Replacing residues in a nanobody against a globin

The target is a globin from Verrucomicrobiota: MPTRLEFSRRKDEPFENNATEPPSAALLAAQQVVPFVFNHYTGSAAYRQKINALATRTQVQARDVFDLHHLSHYAAAGRESPPELVEQAIGQLGLISFAMFQDQVVPFLPADLAAHYGTPEAWKTMSEKVWHDLMAALPPSSP

The starting nanobody, numbered sequentially, is: DVQLQASGGGSVQAGGSLRLSCVASQNIFSNAVVGWYRQVPGSQRERVALIFGDVTDYAGSVEGRFTISRDNAKNSIYLQMNNLKPEDSAVYYCRALARYSYWGQGTQVTVSS

Co-folded model of the target and the binder:
């Protein structure tokens, strides 16, 4: 089970050199500090890496749904992930409950975000949007 | 030790309707992405319909004709198939998607022209 994104990235390398671990929430928050450059390169790679994390965890993590939601601008990058991996992520998403999100993510959010996302209805809207984005990343099943 | 049992297949004329059912031995459908796949001999299974929460996704070839639904109290999902075409003839399998997939045994649908 991956535990967190490694922060020992070399200063002279782009973010995409961290090939097997998805970005942490701290890295995604740093995106807001330098949004132009980080959003263009880290967003697409981060989105694909989060699909892989969600798909392959032995225990699902509610943070993956939160992170995919906040990377939704880059959701087209999911088309570059193997379809089997995307389908596995879709299945794993279904195992993540509001109770898990409330326990694992909400306590660590800034107060305004915790108020916004800390309801079952906000969770439902967020998780269904992530599901829709992942489904749209799959090839059409038949013409 | 989850078992899925699909039923409701049969033979119908083109333009007819069938309703497939899938019952789970445990309460798995309320917390999973679930749906229906179909397979013609010699081909891979294709995704027909999925449901998660209140959202659904359909294969383009069945959209507008097929409707997936879920009844959590009965541990069941259904596929209402209207305006059936010979191309819909296949074995239909229910599936619950998780870290590991649970599959039903399948039910045959045959549509004659």
């Amino acid at each position: 089970m991956p535990t967190r994104l490694e922060f020992s990235r070399r200063k002279d390398e782009p973010f995409e050199n961290n090939a097997t671990e998805p970005p942490s929430a701290a890295l995604l928050a740093a995106q807001q500090v330098v949004p132009f450059v980080f959003n263009h390169y880290t967003g697409s790679a981060a989105y694909r890496q989060k699909i892989n994390a969600l798909a392959t965890r032995t225990q699902v993590q509610a943070r993956d749904v939160f992170d995919l939601h906040h990377l939704s601008h880059y959701a087209a990058a999911g088309r570059e992930s193997p379809p089997e991996l995307v389908e596995q992520a879709i299945g794993q998403l279904g195992l993540i409950s509001f109770a898990m999100f409330q326990d694992q993510v909400v306590p660590f959010l800034p107060a305004d975000l915790a108020a916004h996302y800390g309801t079952p209805e906000a969770w439902k809207t967020m998780s269904e949007k992530v599901w829709h984005d992942l489904m749209a990343a799959l090839p059409p099943s038949s013409p | 030790d989850v078992q899925l049992q699909a039923s409701g297949g049969g033979s119908v004329q083109a333009g007819g309707s069938l309703r497939l059912s899938c019952v789970a031995s445990q309460n798995i459908f309320s917390n999973a992405v679930v749906g229906w796949y179909r397979q013609v001999p010699g081909s891979q299974r294709e995704r027909v319909a999925l449901i998660f929460g209140d959202v659904t996704d359909y294969a383009g070839s069945v959209e507008g004709r097929f409707t997936i639904s879920r009844d959590n109290a009965k541990n069941s999902i259904y596929l209402q198939m209207n305006n059936l075409k010979p191309e819909d003839s296949a074995v239909y399998y229910c599936r619950a998607l998780a870290r590991y997939s649970y599959w039903g045994q399948g039910t045959q649908v045959t549509v004659s022209s």

Every structure here is computed rather than measured, as is every gain, loss or tie in binding.

Step 1. The binder's D57, in CDR2, lies against target W131 and M135. Does D57Y give a tighter or a looser binder than the starting design?

Result: Looser, by prediction. The tyrosine keeps M135 but loses W131, and binder R47 also leaves M135. The larger ring may unsettle the packing here.

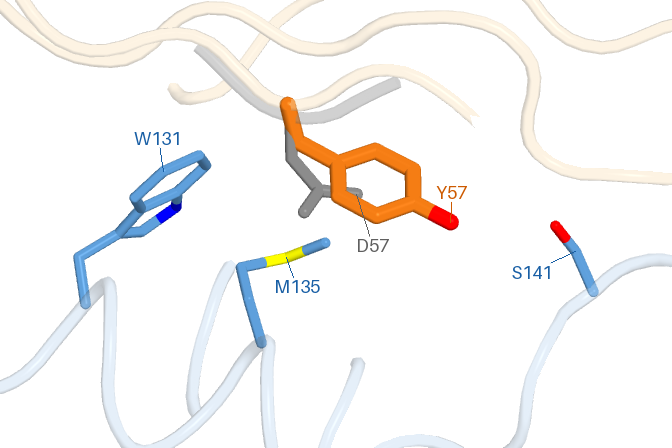
D57Y near target W131, M135 and S141, with the old side chain gray, the new one orange and the target blue. The close-ups each come from a single predicted structure, whose polar contacts are dashed; the text goes by what most predictions agree on, which may be fewer bonds.

Step 2. In CDR3, L97 grazes target E87, I90 and G91. What consequence would you predict for L97P?

Result: Probably weaker engagement. Proline only brushes target L95, and framework residues Y37 and R47 lose hydrogen bonds to target E87 and P139. Its rigid backbone may distort the loop.

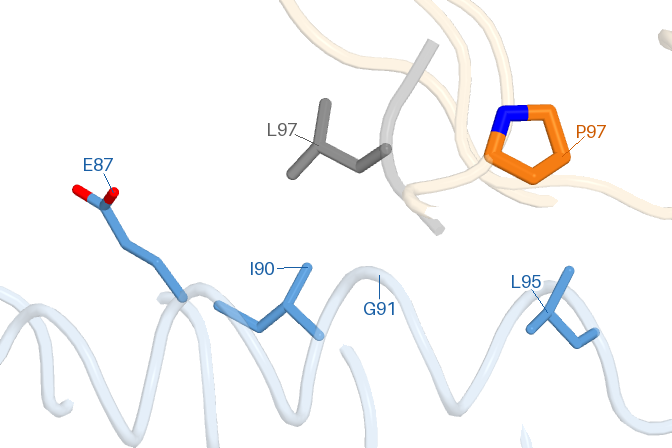
L97P with target E87, I90, G91 and L95.

Step 3. L50 of CDR2 rests on target W131 and M135. Is it true that L50W would impair recognition?

Result: True, in the model. Tryptophan adds target I90, but binder V33 loses W131 and binder R47 loses M135. The bulky ring probably displaces its neighbours.

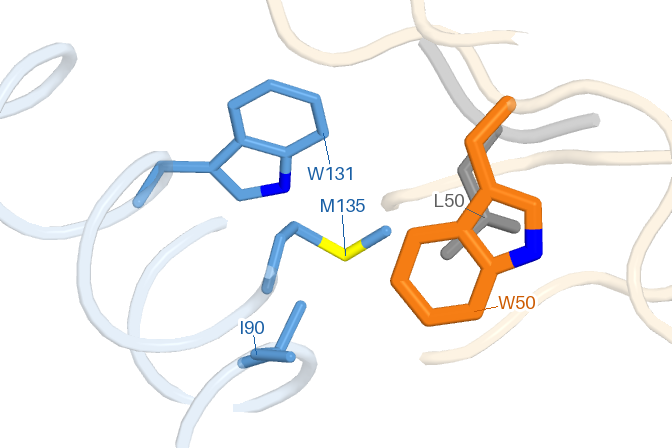
L50W with target I90, W131 and M135.

Step 4. F52 of CDR2 sits among target L93, G94, S127, E128 and W131. What does F52Y do to affinity?

Result: It raises predicted affinity, and F52Y is carried forward. The ring keeps its contacts while the new hydroxyl hydrogen-bonds to S127, a likely source of the gain.

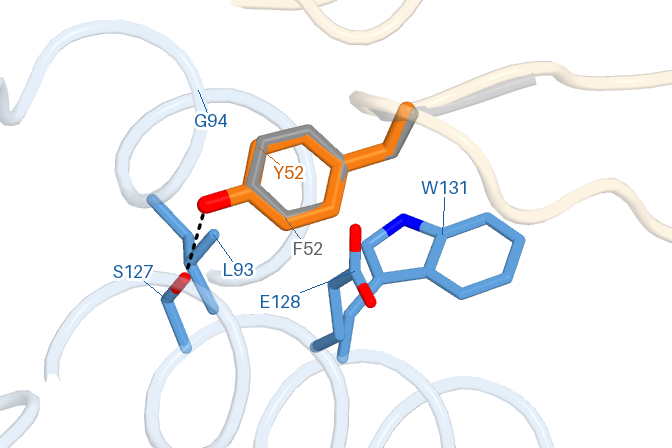
F52Y with target L93, G94, S127, E128 and W131.

Step 5. Binder L50 now leans on target M135. Relative to the best design so far, is the L50V variant tighter or looser?

Result: Much looser, by prediction. Valine loses M135 and only skims target W131. With tryptophan apparently too large and valine too short, leucine seems to match the space.

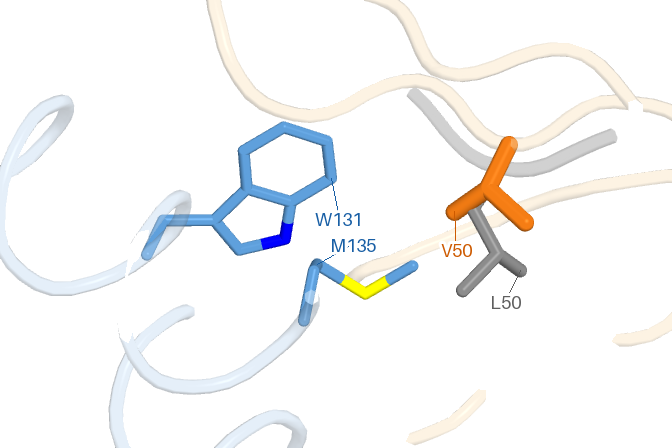
L50V with target W131 and M135.

Step 6. A98 of CDR3 lightly touches target Q88, G91, Q92 and L95. How would you expect A98G to affect engagement?

Result: Stronger engagement is predicted, and A98G is kept. The backbones of binder G98 and R99 hydrogen-bond to Q88, while binder V33 and L50 regain target W131. Glycine's flexibility may let the loop settle better.

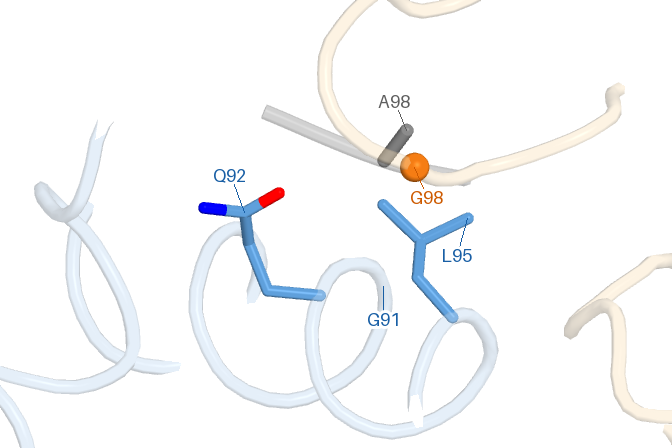
A98G with target G91, Q92 and L95.

Step 7. Binder Y52 contacts target L93, G94, E128 and W131 and hydrogen-bonds to S127. Y52H would impair recognition: true or false?

Result: True, and the predicted loss is large. The binder shifts, and histidine bonds to the G94 backbone and keeps W131 but gives up L93, S127 and E128. A smaller, more polar ring probably fills this site poorly.

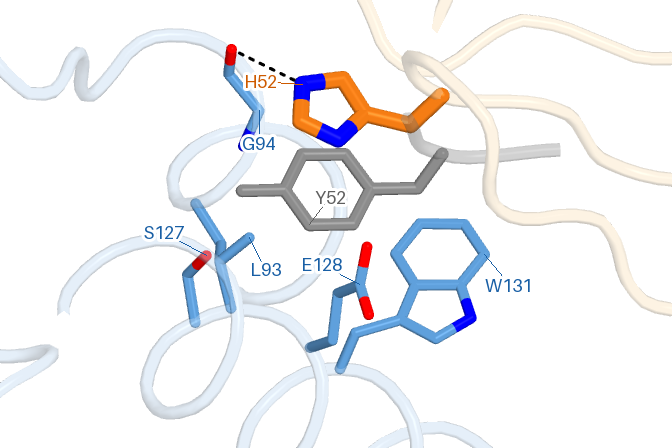
Y52H with target L93, G94, S127, E128 and W131.

Step 8. R95 of CDR3 forms a salt bridge with target E87. What does R95K do to affinity?

Result: Nothing meaningful in the prediction, so arginine stays. Lysine is also positive and makes the same bridge.

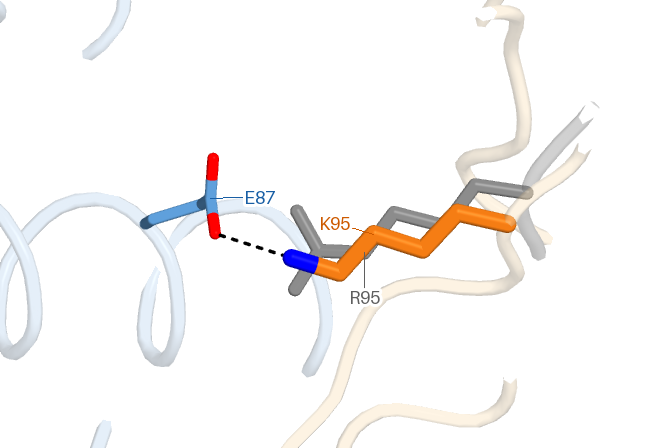
R95K with target E87.

Step 9. A32 of CDR1 grazes target G94, and binder R95 pairs with target E87. Binder R99 touches target T58 and hydrogen-bonds there and to Q88. Is A32P+R95W+R99K tighter or looser?

Result: Far looser, by prediction. The model finds no reliable placement for the binder, so contacts cannot explain the loss, and no single replacement can be blamed.

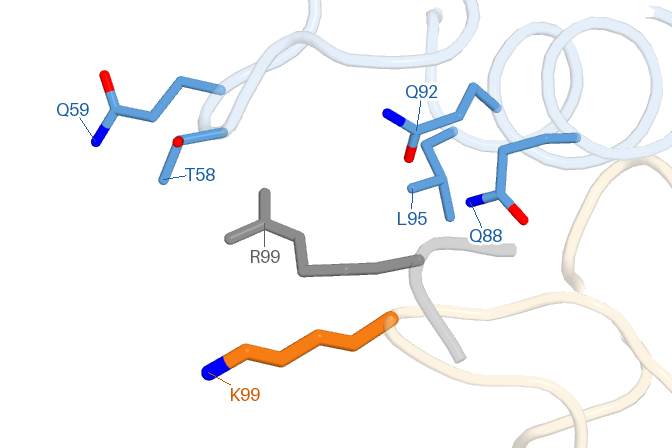
R99K, with the variant laid onto the earlier design's pose, near target T58, Q59, Q88, Q92 and L95.

Step 10. V33 of CDR1 nestles against target I90, G91 and W131. What would you predict for V33I?

Result: Probably much weaker engagement. Isoleucine trades G91 for target G94, and binder D54 loses its backbone hydrogen bond to target E128. These small changes hardly explain so large a drop, though the extra carbon may crowd a snug site.

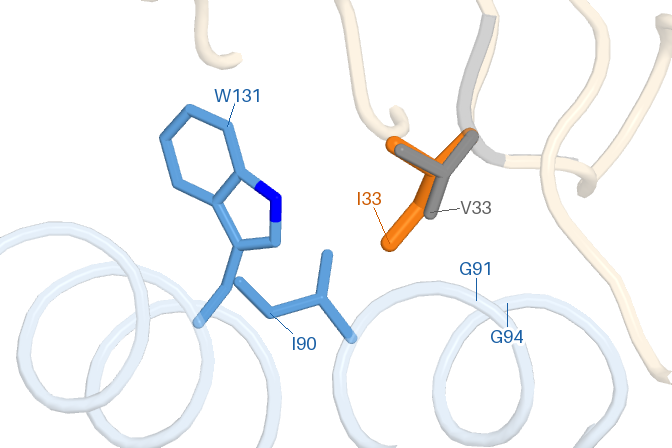
V33I with target I90, G91, G94 and W131.

Step 11. N31 of CDR1 makes only glancing contact with target G94, I96 and S97. Would N31G impair recognition?

Result: No, predicted recognition stays steady, and N31 remains. Glycine still brushes G94, and the asparagine side chain apparently contributes little.

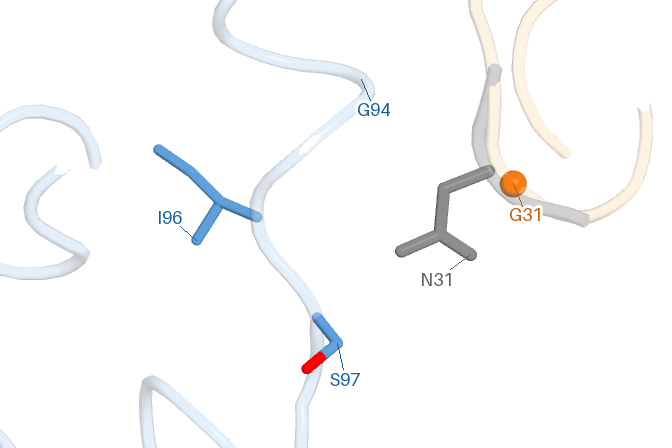
N31G with target G94, I96 and S97.

Step 12. D54 of CDR2 forms a salt bridge with target K124 and a backbone hydrogen bond to target E128, whose negative charge lies near its own. What does D54G do to affinity?

Result: Computed affinity holds steady, and D54 stays. The backbone bond survives, and losing the attraction to K124 may be offset by relieving the repulsion from E128.

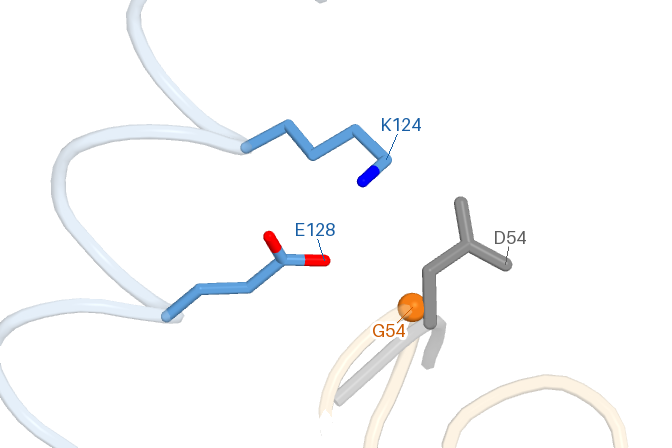
D54G with target K124 and E128.

Step 13. Binder V55 lies against target E128 and W131, and binder L97 against target E87 and G91. Binder R99 reaches target T58 and Q88. Is V55L+L97Q+R99T tighter or looser than the best design so far?

Result: Looser, by prediction. L55 adds target H132, Q97 bonds to the E87 backbone, and T99 exchanges T58 for bonds to target Q92. However, binder Y52 and D54 lose their hydrogen bonds to target S127 and E128. Those losses may outweigh the gains, but the replacements cannot be judged separately.

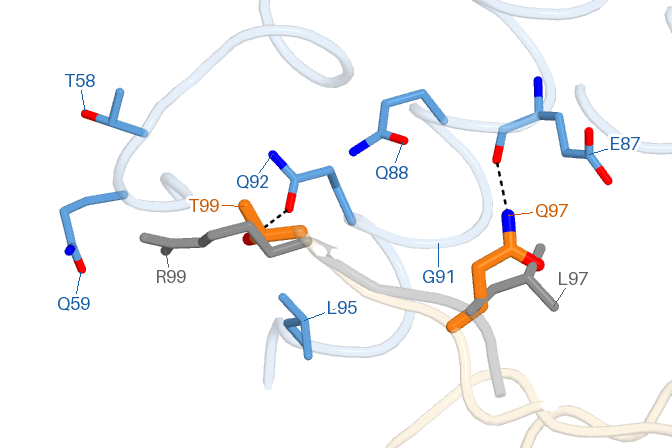
R99T and L97Q with target T58, Q59, E87, Q88, G91, Q92 and L95.

Step 14. Binder Y52 still spans target L93, G94, S127, E128 and W131. What consequence would you expect from Y52N?

Result: Probably weaker engagement. The binder moves, and asparagine retains only W131. As with histidine, a smaller polar residue seems unable to replace the broad ring, although size alone does not explain why histidine fares worse.

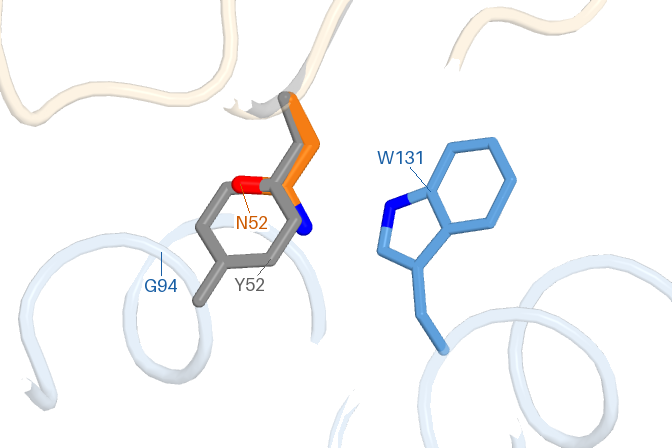
Y52N near target G94 and W131, with the old binder laid onto the new pose.

Step 15. Binder V33 touches target I90, G91 and W131, G53 of CDR2 makes no lasting contact, and binder D57 touches target W131 and M135. Is it true that V33T+G53S+D57Y would impair recognition?

Result: Not true; predicted recognition improves, and all three are carried forward. T33, similar to valine in shape, keeps I90 and W131 and hydrogen-bonds to the latter. S53 bonds to target E128, and Y57 covers both W131 and M135. The added hydroxyl bonds plausibly help, but no replacement can take sole credit. D57Y alone was unfavorable in step 1, so its effect may depend on its neighbours, or the others may compensate for it.

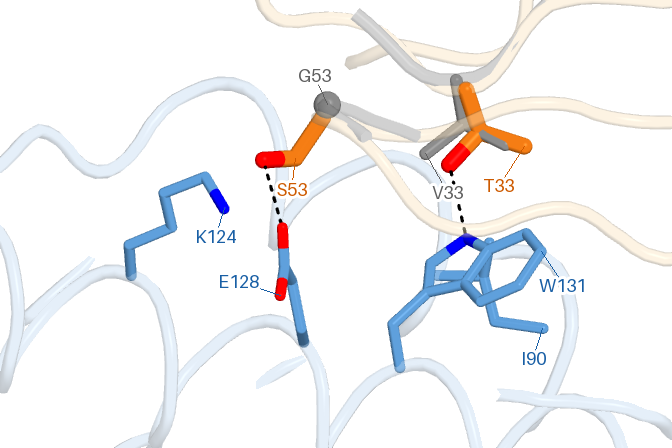
V33T and G53S near target I90, K124, E128 and W131, with the old binder laid onto the new pose.

Step 16. Binder R95 retains its salt bridge to target E87. What does R95Y do to affinity?

Result: Nothing meaningful is predicted, so R95 stays. Tyrosine makes no lasting target contact, while binder L97 gains target I90 and G91. The bridge appears dispensable, or the new packing makes up for it.

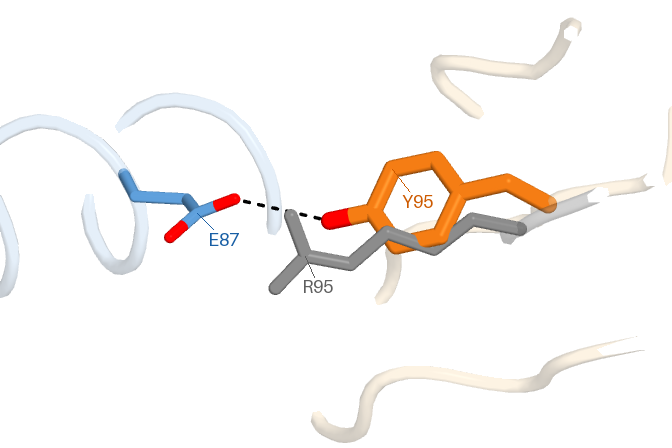
R95Y with target E87.

Step 17. Binder G98 now only skims target Q88, G91 and Q92. Is the G98L variant tighter or looser?

Result: Neither; predicted affinity matches the best design so far, and glycine stays. Leucine lies against target G94 and L95, perhaps repaying the lost flexibility. The gain in step 6 therefore probably reflects more than small size.

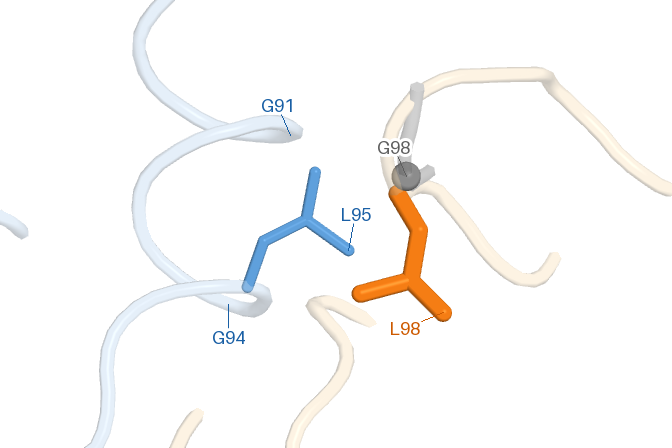
G98L with target G91, G94 and L95.

The best design overall comes from step 15 and carries V33T+F52Y+G53S+D57Y+A98G. It is predicted to bind far better than the start, with a confidently modelled interface.

Its sequence is: DVQLQASGGGSVQAGGSLRLSCVASQNIFSNATVGWYRQVPGSQRERVALIYSDVTYYAGSVEGRFTISRDNAKNSIYLQMNNLKPEDSAVYYCRALGRYSYWGQGTQVTVSS

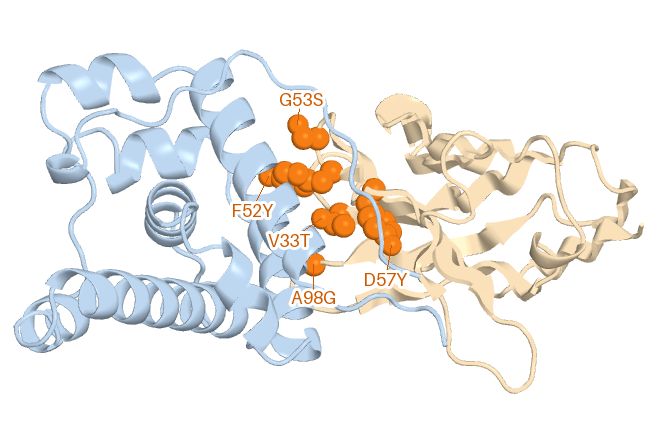
The final complex, with the target pale blue, the binder pale orange and side chains that differ from the start as orange spheres.

The predictions favor a binder that closely surrounds the target's helical patch of I90, L93, W131 and M135. On the binder, that means a broad aromatic ring at 52, preferably tyrosine, although its S127 bond is not evident in the final model. It also means leucine at 50 and a compact residue at 33, with V55 adding cover over W131. T33, S53 and Y57 are favored as a set, bringing hydrogen bonds to target W131 and E128.

Around this core, binder R47 holds target L138, P139 and S141, and binder R99 reaches target R57, T58, Q88, Q92 and L95, though neither is tested alone. Glycine at 98 is favored over alanine, and leucine does about as well. The salt bridges from binder 54 and 95 appear optional, as does the side chain at 31. The predictions disfavor isoleucine at 33, valine or tryptophan at 50, histidine or asparagine at 52, proline at 97, and D57Y alone in the starting design.